# Fitting a helical minibinder to Mucorales Aim19

The starting design is an 85-residue, three-helix minibinder modelled against Altered inheritance of mitochondria protein 19 from Mucorales.

Target sequence (possibly a single domain): MTDNLFERIDKQSESPYPVWALSAFNLATVPASFRNAPGLPHPIVSIAFSAIFAGAGYVVNTGDSDNGSGIATAWGLSWAFLHAKKAILSRKPLPLALLGAVTVNTYIYGKKTLKVNGYL

Starting binder: DIYYEIAIIIIKRALEKAEKADGDSPATIFTARSLKIALKVLKEAKEEGEEEEEEVAPALAPVVAALLELFERRREEREREEEEN

Modelled complex:
């Protein structure tokens, strides 16, 4: 049933684990970025985004999922605005996987953010 | 342009909610700080076209600093609770 799927997505937005997984993924791409792999952000940027996503997850974990979802959404949108074109043009699996992970995370937490702010 | 407009609206609304909340919470302070910086980053990227990452990287440092402040305040809260028990 679609209701169960939407309920699972809503429950995920109250959990820090999706955004912490994204943070770990960002951090894991840093060595590849140092080797100038195409389509990845600069290593300093990847480290900063990893820290930001970890902080968003911490906020969610303390029970303040409204604010944590907002942070995750804001920086997911920013990541995509800065890096989506080069990730897609690279046609490499690592940057595309990272973009996909950012997109999924932004959808999960963005849905919560829109609901909290009265758009849904 | 549509993506930028939608992103700005969402971020501004989340920031407004965070600023309305109790400002004493470390999580609320981090939220407000990070959202303000996210707006600045998007504005700079839009105005300069495809923003160079090197120009954006310094803007990310204050968010990391705000995160460190959040962890320090959380540690102080735990110590205070332990003293009371």
């Amino acid at each position: 049933m679609t209701d169960n799927l939407f309920e699972r997505i809503d429950k995920q937005s109250e959990s820090p684990y999706p955004v912490w997984a994204l943070s770990a993924f960002n951090l894991a791409t840093v060595p590849a970025s140092f080797r100038n792999a195409p389509g990845l952000p600069h290593p300093i940027v990847s480290i900063a985004f990893s820290a930001i996503f970890a902080g968003a997850g911490y906020v969610v974990n303390t029970g303040d999922s409204d604010n944590g979802s907002g942070i995750a959404t804001a920086w997911g949108l920013s990541w995509a605005f800065l890096h989506a074109k080069k990730a897609i043009l690279s046609r490499k699996p690592l940057p595309l996987a990272l973009l996909g992970a950012v997109t999924v995370n932004t959808y999960i937490y963005g849905k919560k953010t829109l609901k909290v702010n009265g758009y849904l | 342009d549509i993506y930028y407009e939608i992103a700005i609206i969402i971020i501004k609304r989340a920031l407004e909610k965070a600023e309305k909340a109790d400002g004493d919470s470390p999580a609320t302070i981090f939220t407000a700080r990070s959202l303000k910086i996210a707006l600045k980053v998007l504005k700079e990227a839009k105005e300069e076209g495809e923003e160079e990452e090197e120009e954006v990287a310094p803007a990310l440092a204050p968010v990391v600093a705000a995160l460190l402040e959040l962890f320090e305040r959380r540690r102080e809260e735990r110590e205070r609770e332990e003293e009371e028990n």

Helix 1 runs from the target's L77 and F81 toward its C-terminal N117 and Y119. Helix 2 crosses target V59, I71, W75 and F81, while helix 3 stretches from target H42 to Y58. All structures and outcomes here come from computer prediction, not experiment. Each trial makes two binder mutations in the working design, the best so far, and is compared with it.

## Around the target's aromatic side chains

Trial 1 combines V41→Y and E51→R. V41 rests on target W75, and E51, in a loop, only grazes target L82. Predicted affinity falls. The model cannot place this binder reliably, so its new contacts are unknown. Tyrosine may be too large for the space beside W75, though the charge reversal could also contribute.

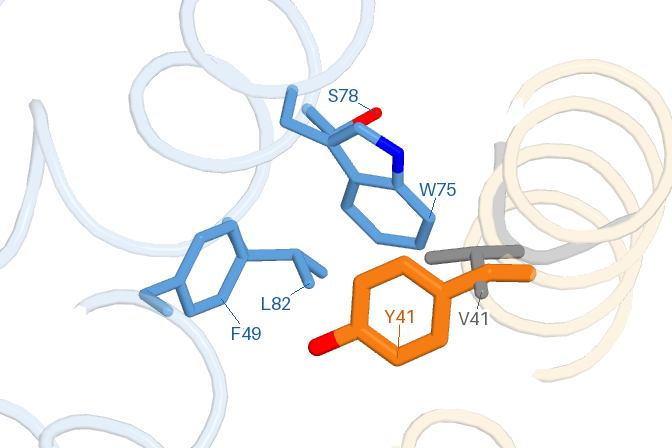
Binder V41→Y near target F49, W75, S78 and L82, with the old side chain gray, the new one orange and target residues blue. Dashes in these pictures mark polar contacts in a single prediction; a bond that most other predictions lack is treated as absent in the text.

In trial 2, K46→I replaces a lysine lying against target F81, and R74→M replaces an arginine that packs on and hydrogen-bonds to target Y58. The pair is predicted to diminish binding, and no dependable binding mode emerges. Methionine cannot donate that hydrogen bond, which is one possible cost.

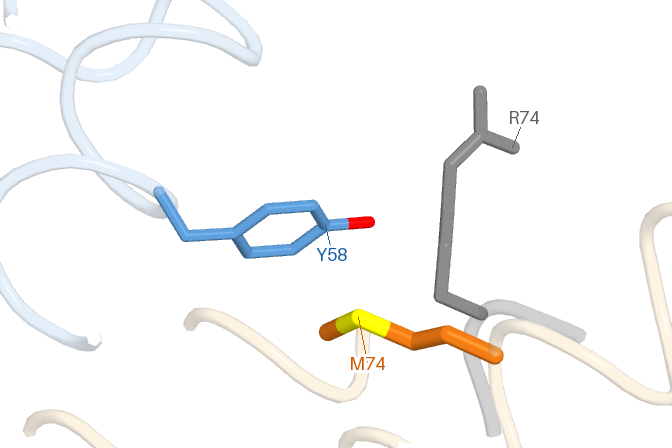
Binder R74→M beside target Y58.

Trial 3 makes L35→A and F71→Y. L35 skims target G70, I71 and A74, while F71 sits on target Y58. Predicted affinity falls sharply, leaving the binder's placement uncertain. Alanine might leave a gap or weaken the binder's own core, and tyrosine adds a hydroxyl that may lack a partner.

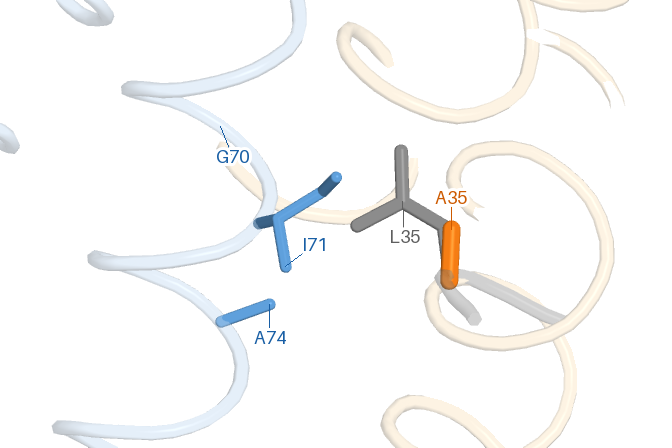
Binder L35→A facing target G70, I71 and A74.

Trial 4 enlarges two side chains with Y3→W and L42→Y. Y3 lies on target L77 and F81 and hydrogen-bonds to the L77 backbone; L42 touches target S78 and F81. Together they are predicted to diminish binding. There is no trustworthy structure to inspect, but crowding near F81 and loss of the Y3 hydroxyl are both plausible. The starting design remains the working design.

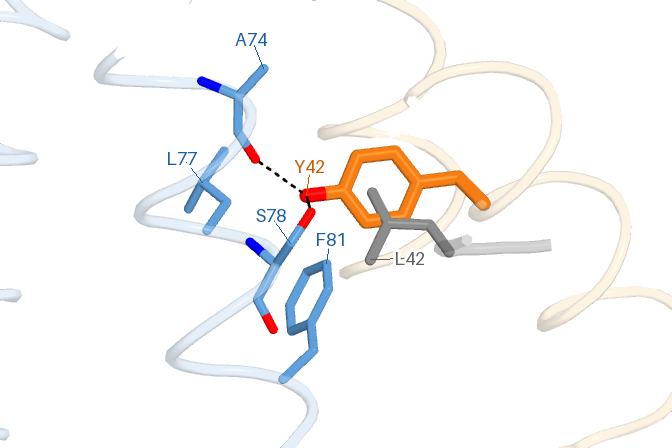
Binder L42→Y among target A74, L77, S78 and F81.

## The polar patch at target T62 and D66

Trial 5 pairs R13→K with A27→N. R13 packs on target N117 and Y119 and hydrogen-bonds to the N117 backbone, while A27 touches target V59. Predicted affinity rises, and both mutations are carried forward. K13 keeps the packing without the hydrogen bond. N27 stays on V59 and gains a hydrogen bond to target T62. An amide plausibly suits this polar edge, although the two contributions cannot be separated.

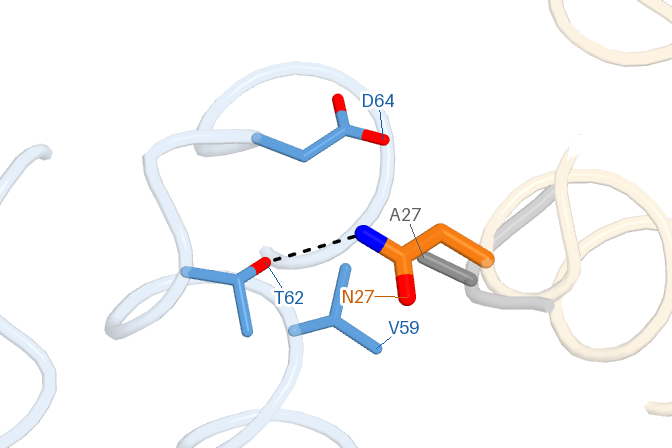
Binder A27→N beside target V59, T62 and D64.

Trial 6 brings D1→S and K17→R. D1 has no consistent target contact, and K17 lies against target D66 and V116. This combination is predicted to boost binding and becomes the working design. S1 remains unengaged, whereas R17 keeps both neighbours and forms a salt bridge with D66. Arginine's longer reach and broad guanidinium group probably help it meet the carboxylate. Elsewhere, binder S34 now bonds to target W75 through its side chain instead of through a backbone hydrogen bond.

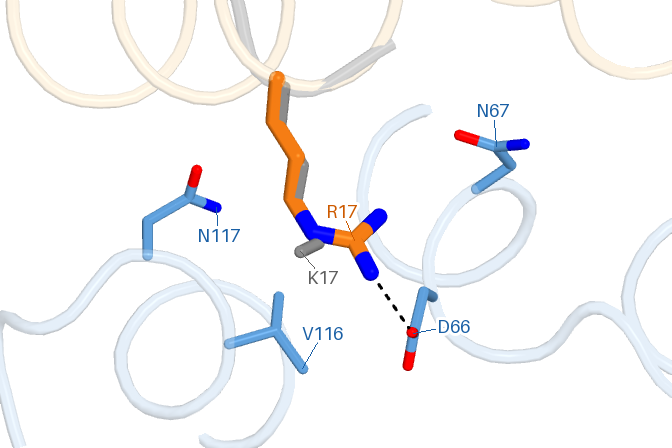
Binder K17→R near target D66, N67, V116 and N117.

## Helix 2 and its flanks

In trial 7, I37→L and A38→L change adjacent residues that both rest on target W75. The result is a large fall in predicted affinity, with no convincing docked arrangement. I suspect that leucine cannot fit where alanine sat so close to the indole ring, though the altered branching at 37 may matter too.

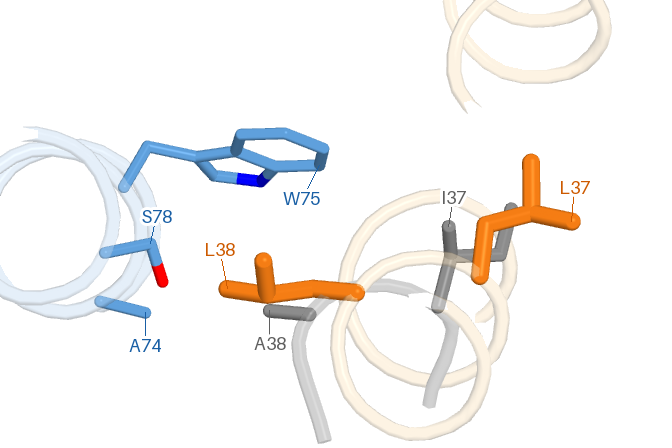
Binder A38→L and I37→L by target A74, W75 and S78.

Trial 8 introduces K46→D and E53→S. K46 touches target F81. E53 packs on target P41 and H42, hydrogen-bonds to the H42 backbone and to H83, and forms a salt bridge with target K86. Predicted affinity rises, so both join the working design. D46 still touches F81, and S53 retains the packing and hydrogen bonds but loses the salt bridge. The contacts offer no clear reason for the gain; perhaps a short polar side chain makes those bonds with less strain.

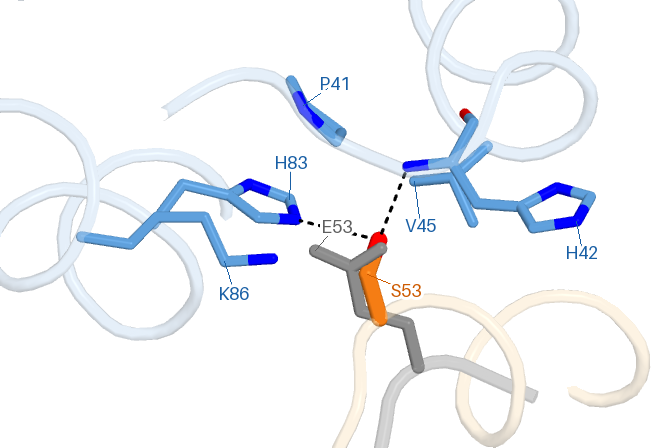
Binder E53→S among target P41, H42, V45, H83 and K86.

Trial 9 tries T31→A and R74→K. T31 sits on target N67 and I71, and R74 now simply packs on target Y58. The change is predicted to diminish binding. Both replacements keep the same partners, and a few contacts even appear elsewhere. Smaller side chains may cover those partners less fully, but that is a guess.

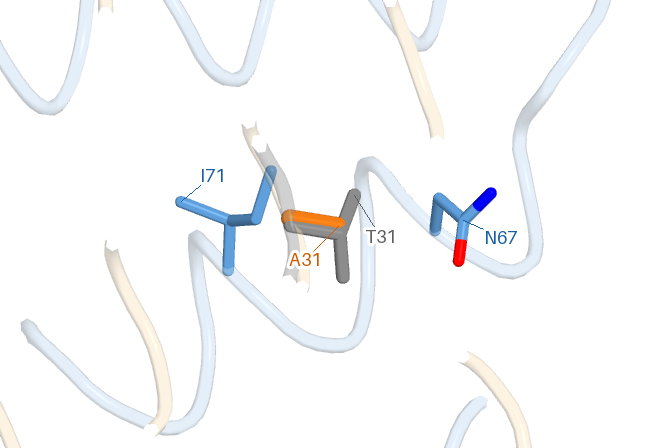
Binder T31→A against target N67 and I71.

For trial 10 the mutations are Y4→A, at a residue lying on target F81, and E51→I, at the loop residue grazing target L82. Up goes predicted affinity, and the working design takes both. A4 still touches F81, and I51 makes only glancing contact with L82, so the contacts leave the gain unexplained. Removing a bulky ring or a charge near this hydrophobic surface could help.

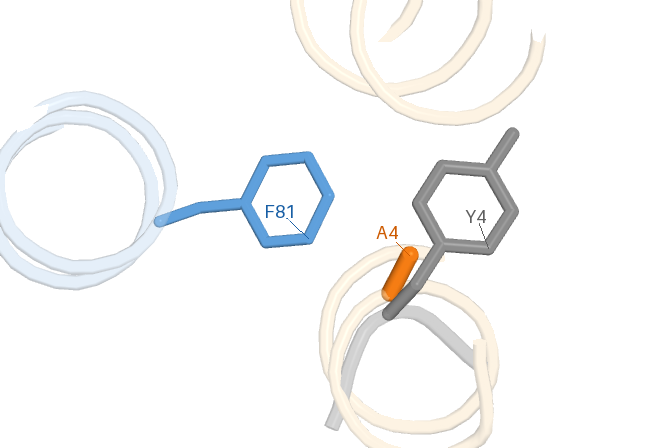
Binder Y4→A next to target F81.

Trial 11 applies L35→F and V41→I. L35 barely reaches target G70, I71 and A74, and V41 now only brushes target W75 and L82. Predicted affinity is essentially unchanged, and neither is kept. F35 and I41 both pack more fully against those same residues. There seems to be room for some extra hydrophobic bulk, but no net reward.

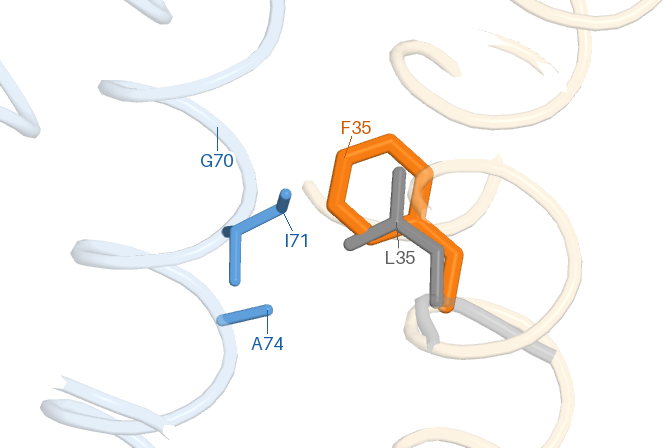
Binder L35→F facing target G70, I71 and A74.

Trial 12 joins D24→N, in a loop with no lasting target contact, to F71→L, at a residue resting on target Y58. Predicted affinity holds about level, so the working design stays. N24 remains unengaged and L71 still packs on Y58, suggesting that this contact does not require an aromatic ring.

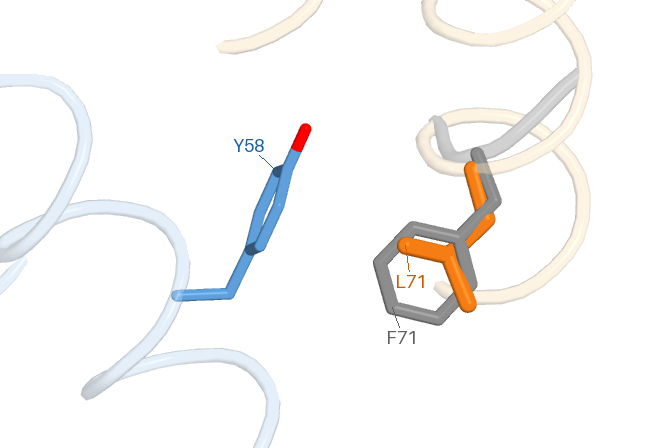
Binder F71→L against target Y58.

## Along helix 1 and across to helix 3

Trial 13 makes R17→K and L67→I. R17 packs on target D66 and V116 and holds the D66 salt bridge, while L67 covers target A51 and G55. Predicted affinity falls. K17 keeps the packing but loses the bridge, and I67 shifts onto target I52. This agrees with trial 6 in pointing to arginine at 17, although isoleucine may also fit less well over the flat alanine and glycine surface.

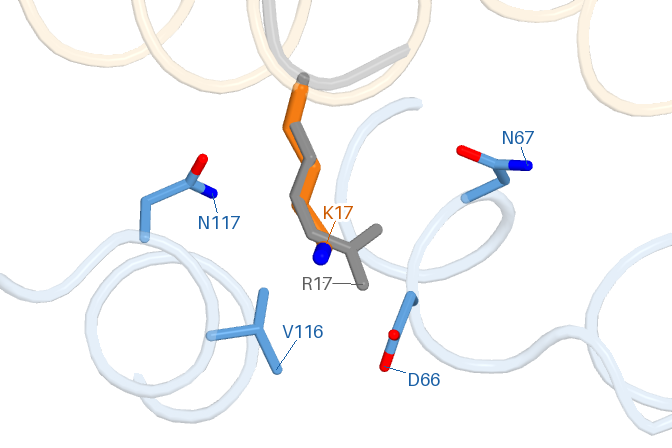
Binder R17→K near target D66, N67, V116 and N117.

In trial 14, I10→R alters a contact with target L114, and L42→S alters one with target S78 and F81. These mutations are predicted to diminish binding greatly. R10 packs on target L77 and L114 and hydrogen-bonds to the target G110 backbone. S42 touches only F81, and binder Y3 loses its hold on L77. A new hydrogen bond probably cannot repay putting a charge among leucines while shrinking another hydrophobic contact.

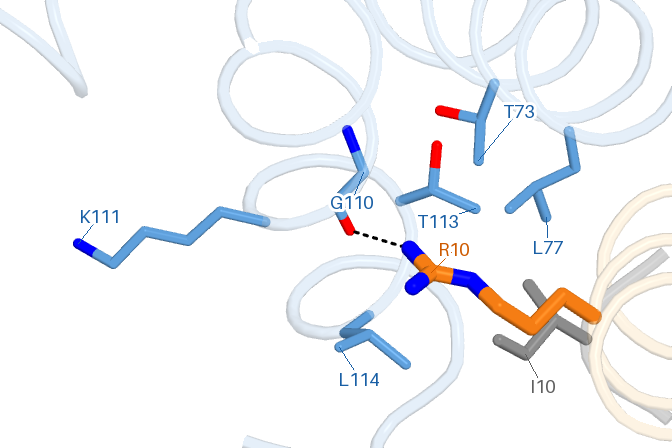
Binder I10→R among target T73, L77, G110, K111, T113 and L114.

Trial 15 combines A7→F and V56→K. A7 sits against target L77, and V56 against target L82. Here predicted affinity falls. F7 reaches both L77 and F81, but binder Y3 loses its packing on them and its backbone hydrogen bond, so the new ring appears to displace it. K56 scarcely touches L82, which may be a further cost.

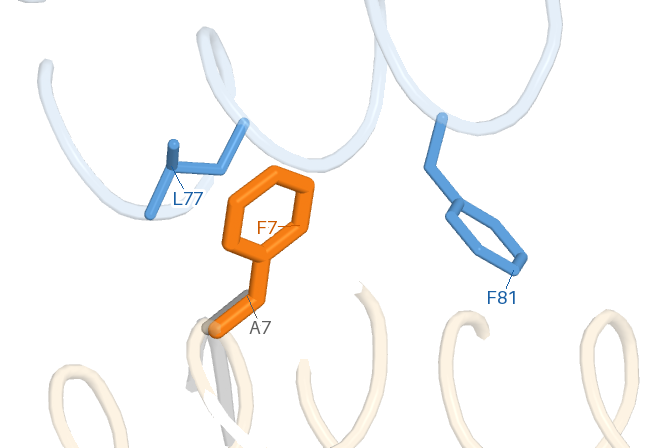
Binder A7→F beside target L77 and F81.

Trial 16 swaps in Y3→V and K13→L. Y3 has its packing on target L77 and F81 and its bond to the L77 backbone; K13 lies along target N117 and Y119. The pair is predicted to diminish binding. V3 merely brushes F81, and L13 retains only Y119. Valine lacks tyrosine's reach and hydroxyl, and leucine may be a poor match for the polar N117.

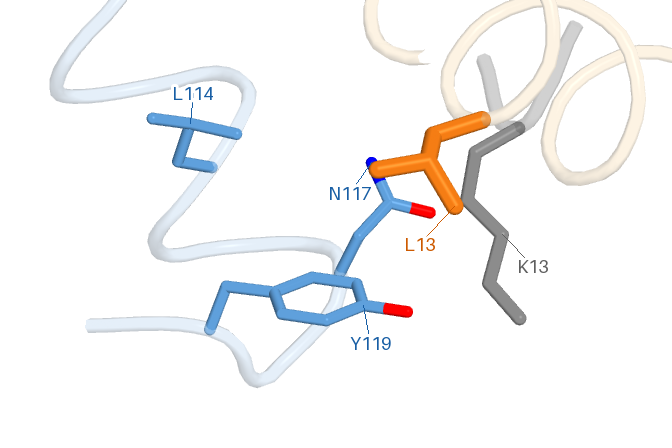
Binder K13→L near target L114, N117 and Y119.

Trial 17 uses K13→W, again at the contact with target N117 and Y119, and L70→H, where leucine packs on target Y58. Predicted affinity falls steeply. W13 keeps both partners and adds target L114, while H70 stays on Y58. The contacts do not account for the drop, though an awkward indole or a more polar partner for Y58 might.

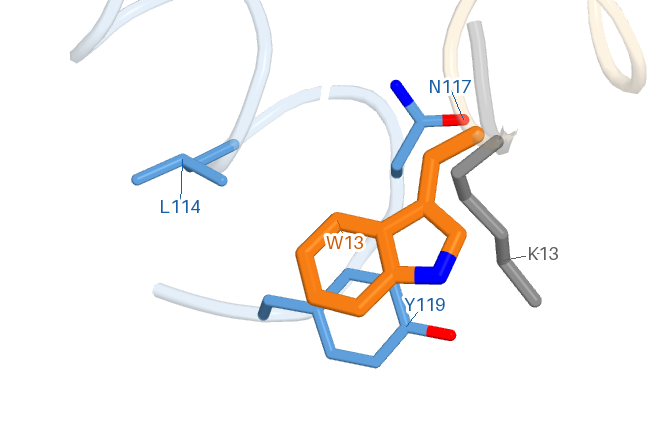
Binder K13→W near target L114, N117 and Y119.

Trial 18 pairs K13→G with F71→Y. K13 rests on target N117 and Y119, and F71 on target Y58. Predicted affinity falls. G13 hardly touches its neighbours, and Y71 has no stable target contact. Binder I10 and A14 gain backbone hydrogen bonds to N117, but the salt bridge from binder R17 to target D66 disappears. Glycine may loosen or shift helix 1. Tyrosine at 71 also accompanied the fall in trial 3, though it is never tested alone.

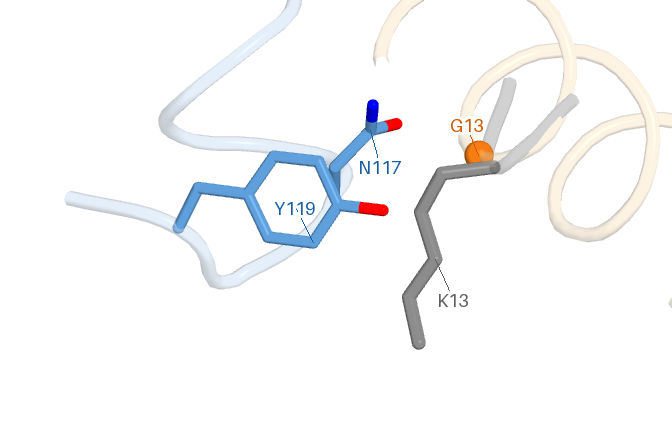
Binder K13→G beside target N117 and Y119.

## The complete interface

The best design overall comes from trial 10 and carries D1→S, Y4→A, R13→K, K17→R, A27→N, K46→D, E51→I and E53→S. Its predicted affinity is far above that of the start, and its interface is modelled with confidence.

Final binder: SIYAEIAIIIIKKALERAEKADGDSPNTIFTARSLKIALKVLKEADEEGEIESEEVAPALAPVVAALLELFERRREEREREEEEN

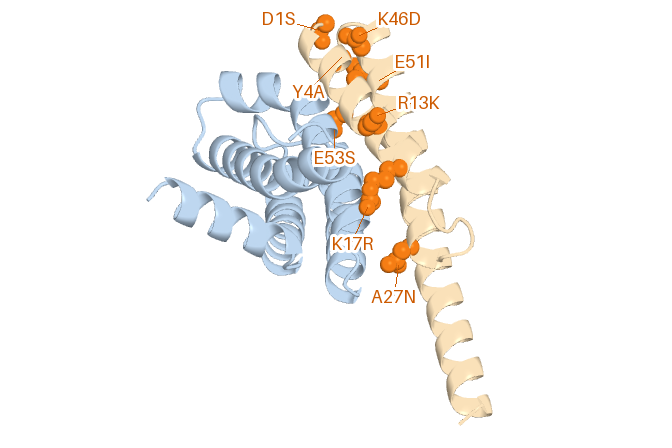
The final complex, with the target pale blue, the binder pale orange and side chains that differ from the start as orange spheres.

The predictions favor a closely fitted hydrophobic centre. Binder I37, A38, L60 and V63 surround target W75, with S34 supplying a hydrogen bond. Binder Y3 and L42 cover the target's L77 to F81 stretch, with small alanines at 4 and 7 alongside. Binder I10 meets target L114, L67 covers target A51 and G55, and L70, F71 and R74 meet target Y58. Leucine appears acceptable at 71.

At the edges, they favor specific polar partners: binder R17 for target D66, N27 for target T62 and D64, and S53 for target H42 and H83. A long, basic side chain such as lysine seems to suit position 13, beside target N117 and Y119.

Because mutations come in pairs, individual preferences remain inferences. Still, the predictions argue against extra bulk at binder 7 and 38, tyrosine at 41, 42 or 71, replacing Y3 or R74, and polar or charged substitutes at 10, 42, 56 and 70. They favor preserving the snug central fit and matching the polar rim over simply adding contacts.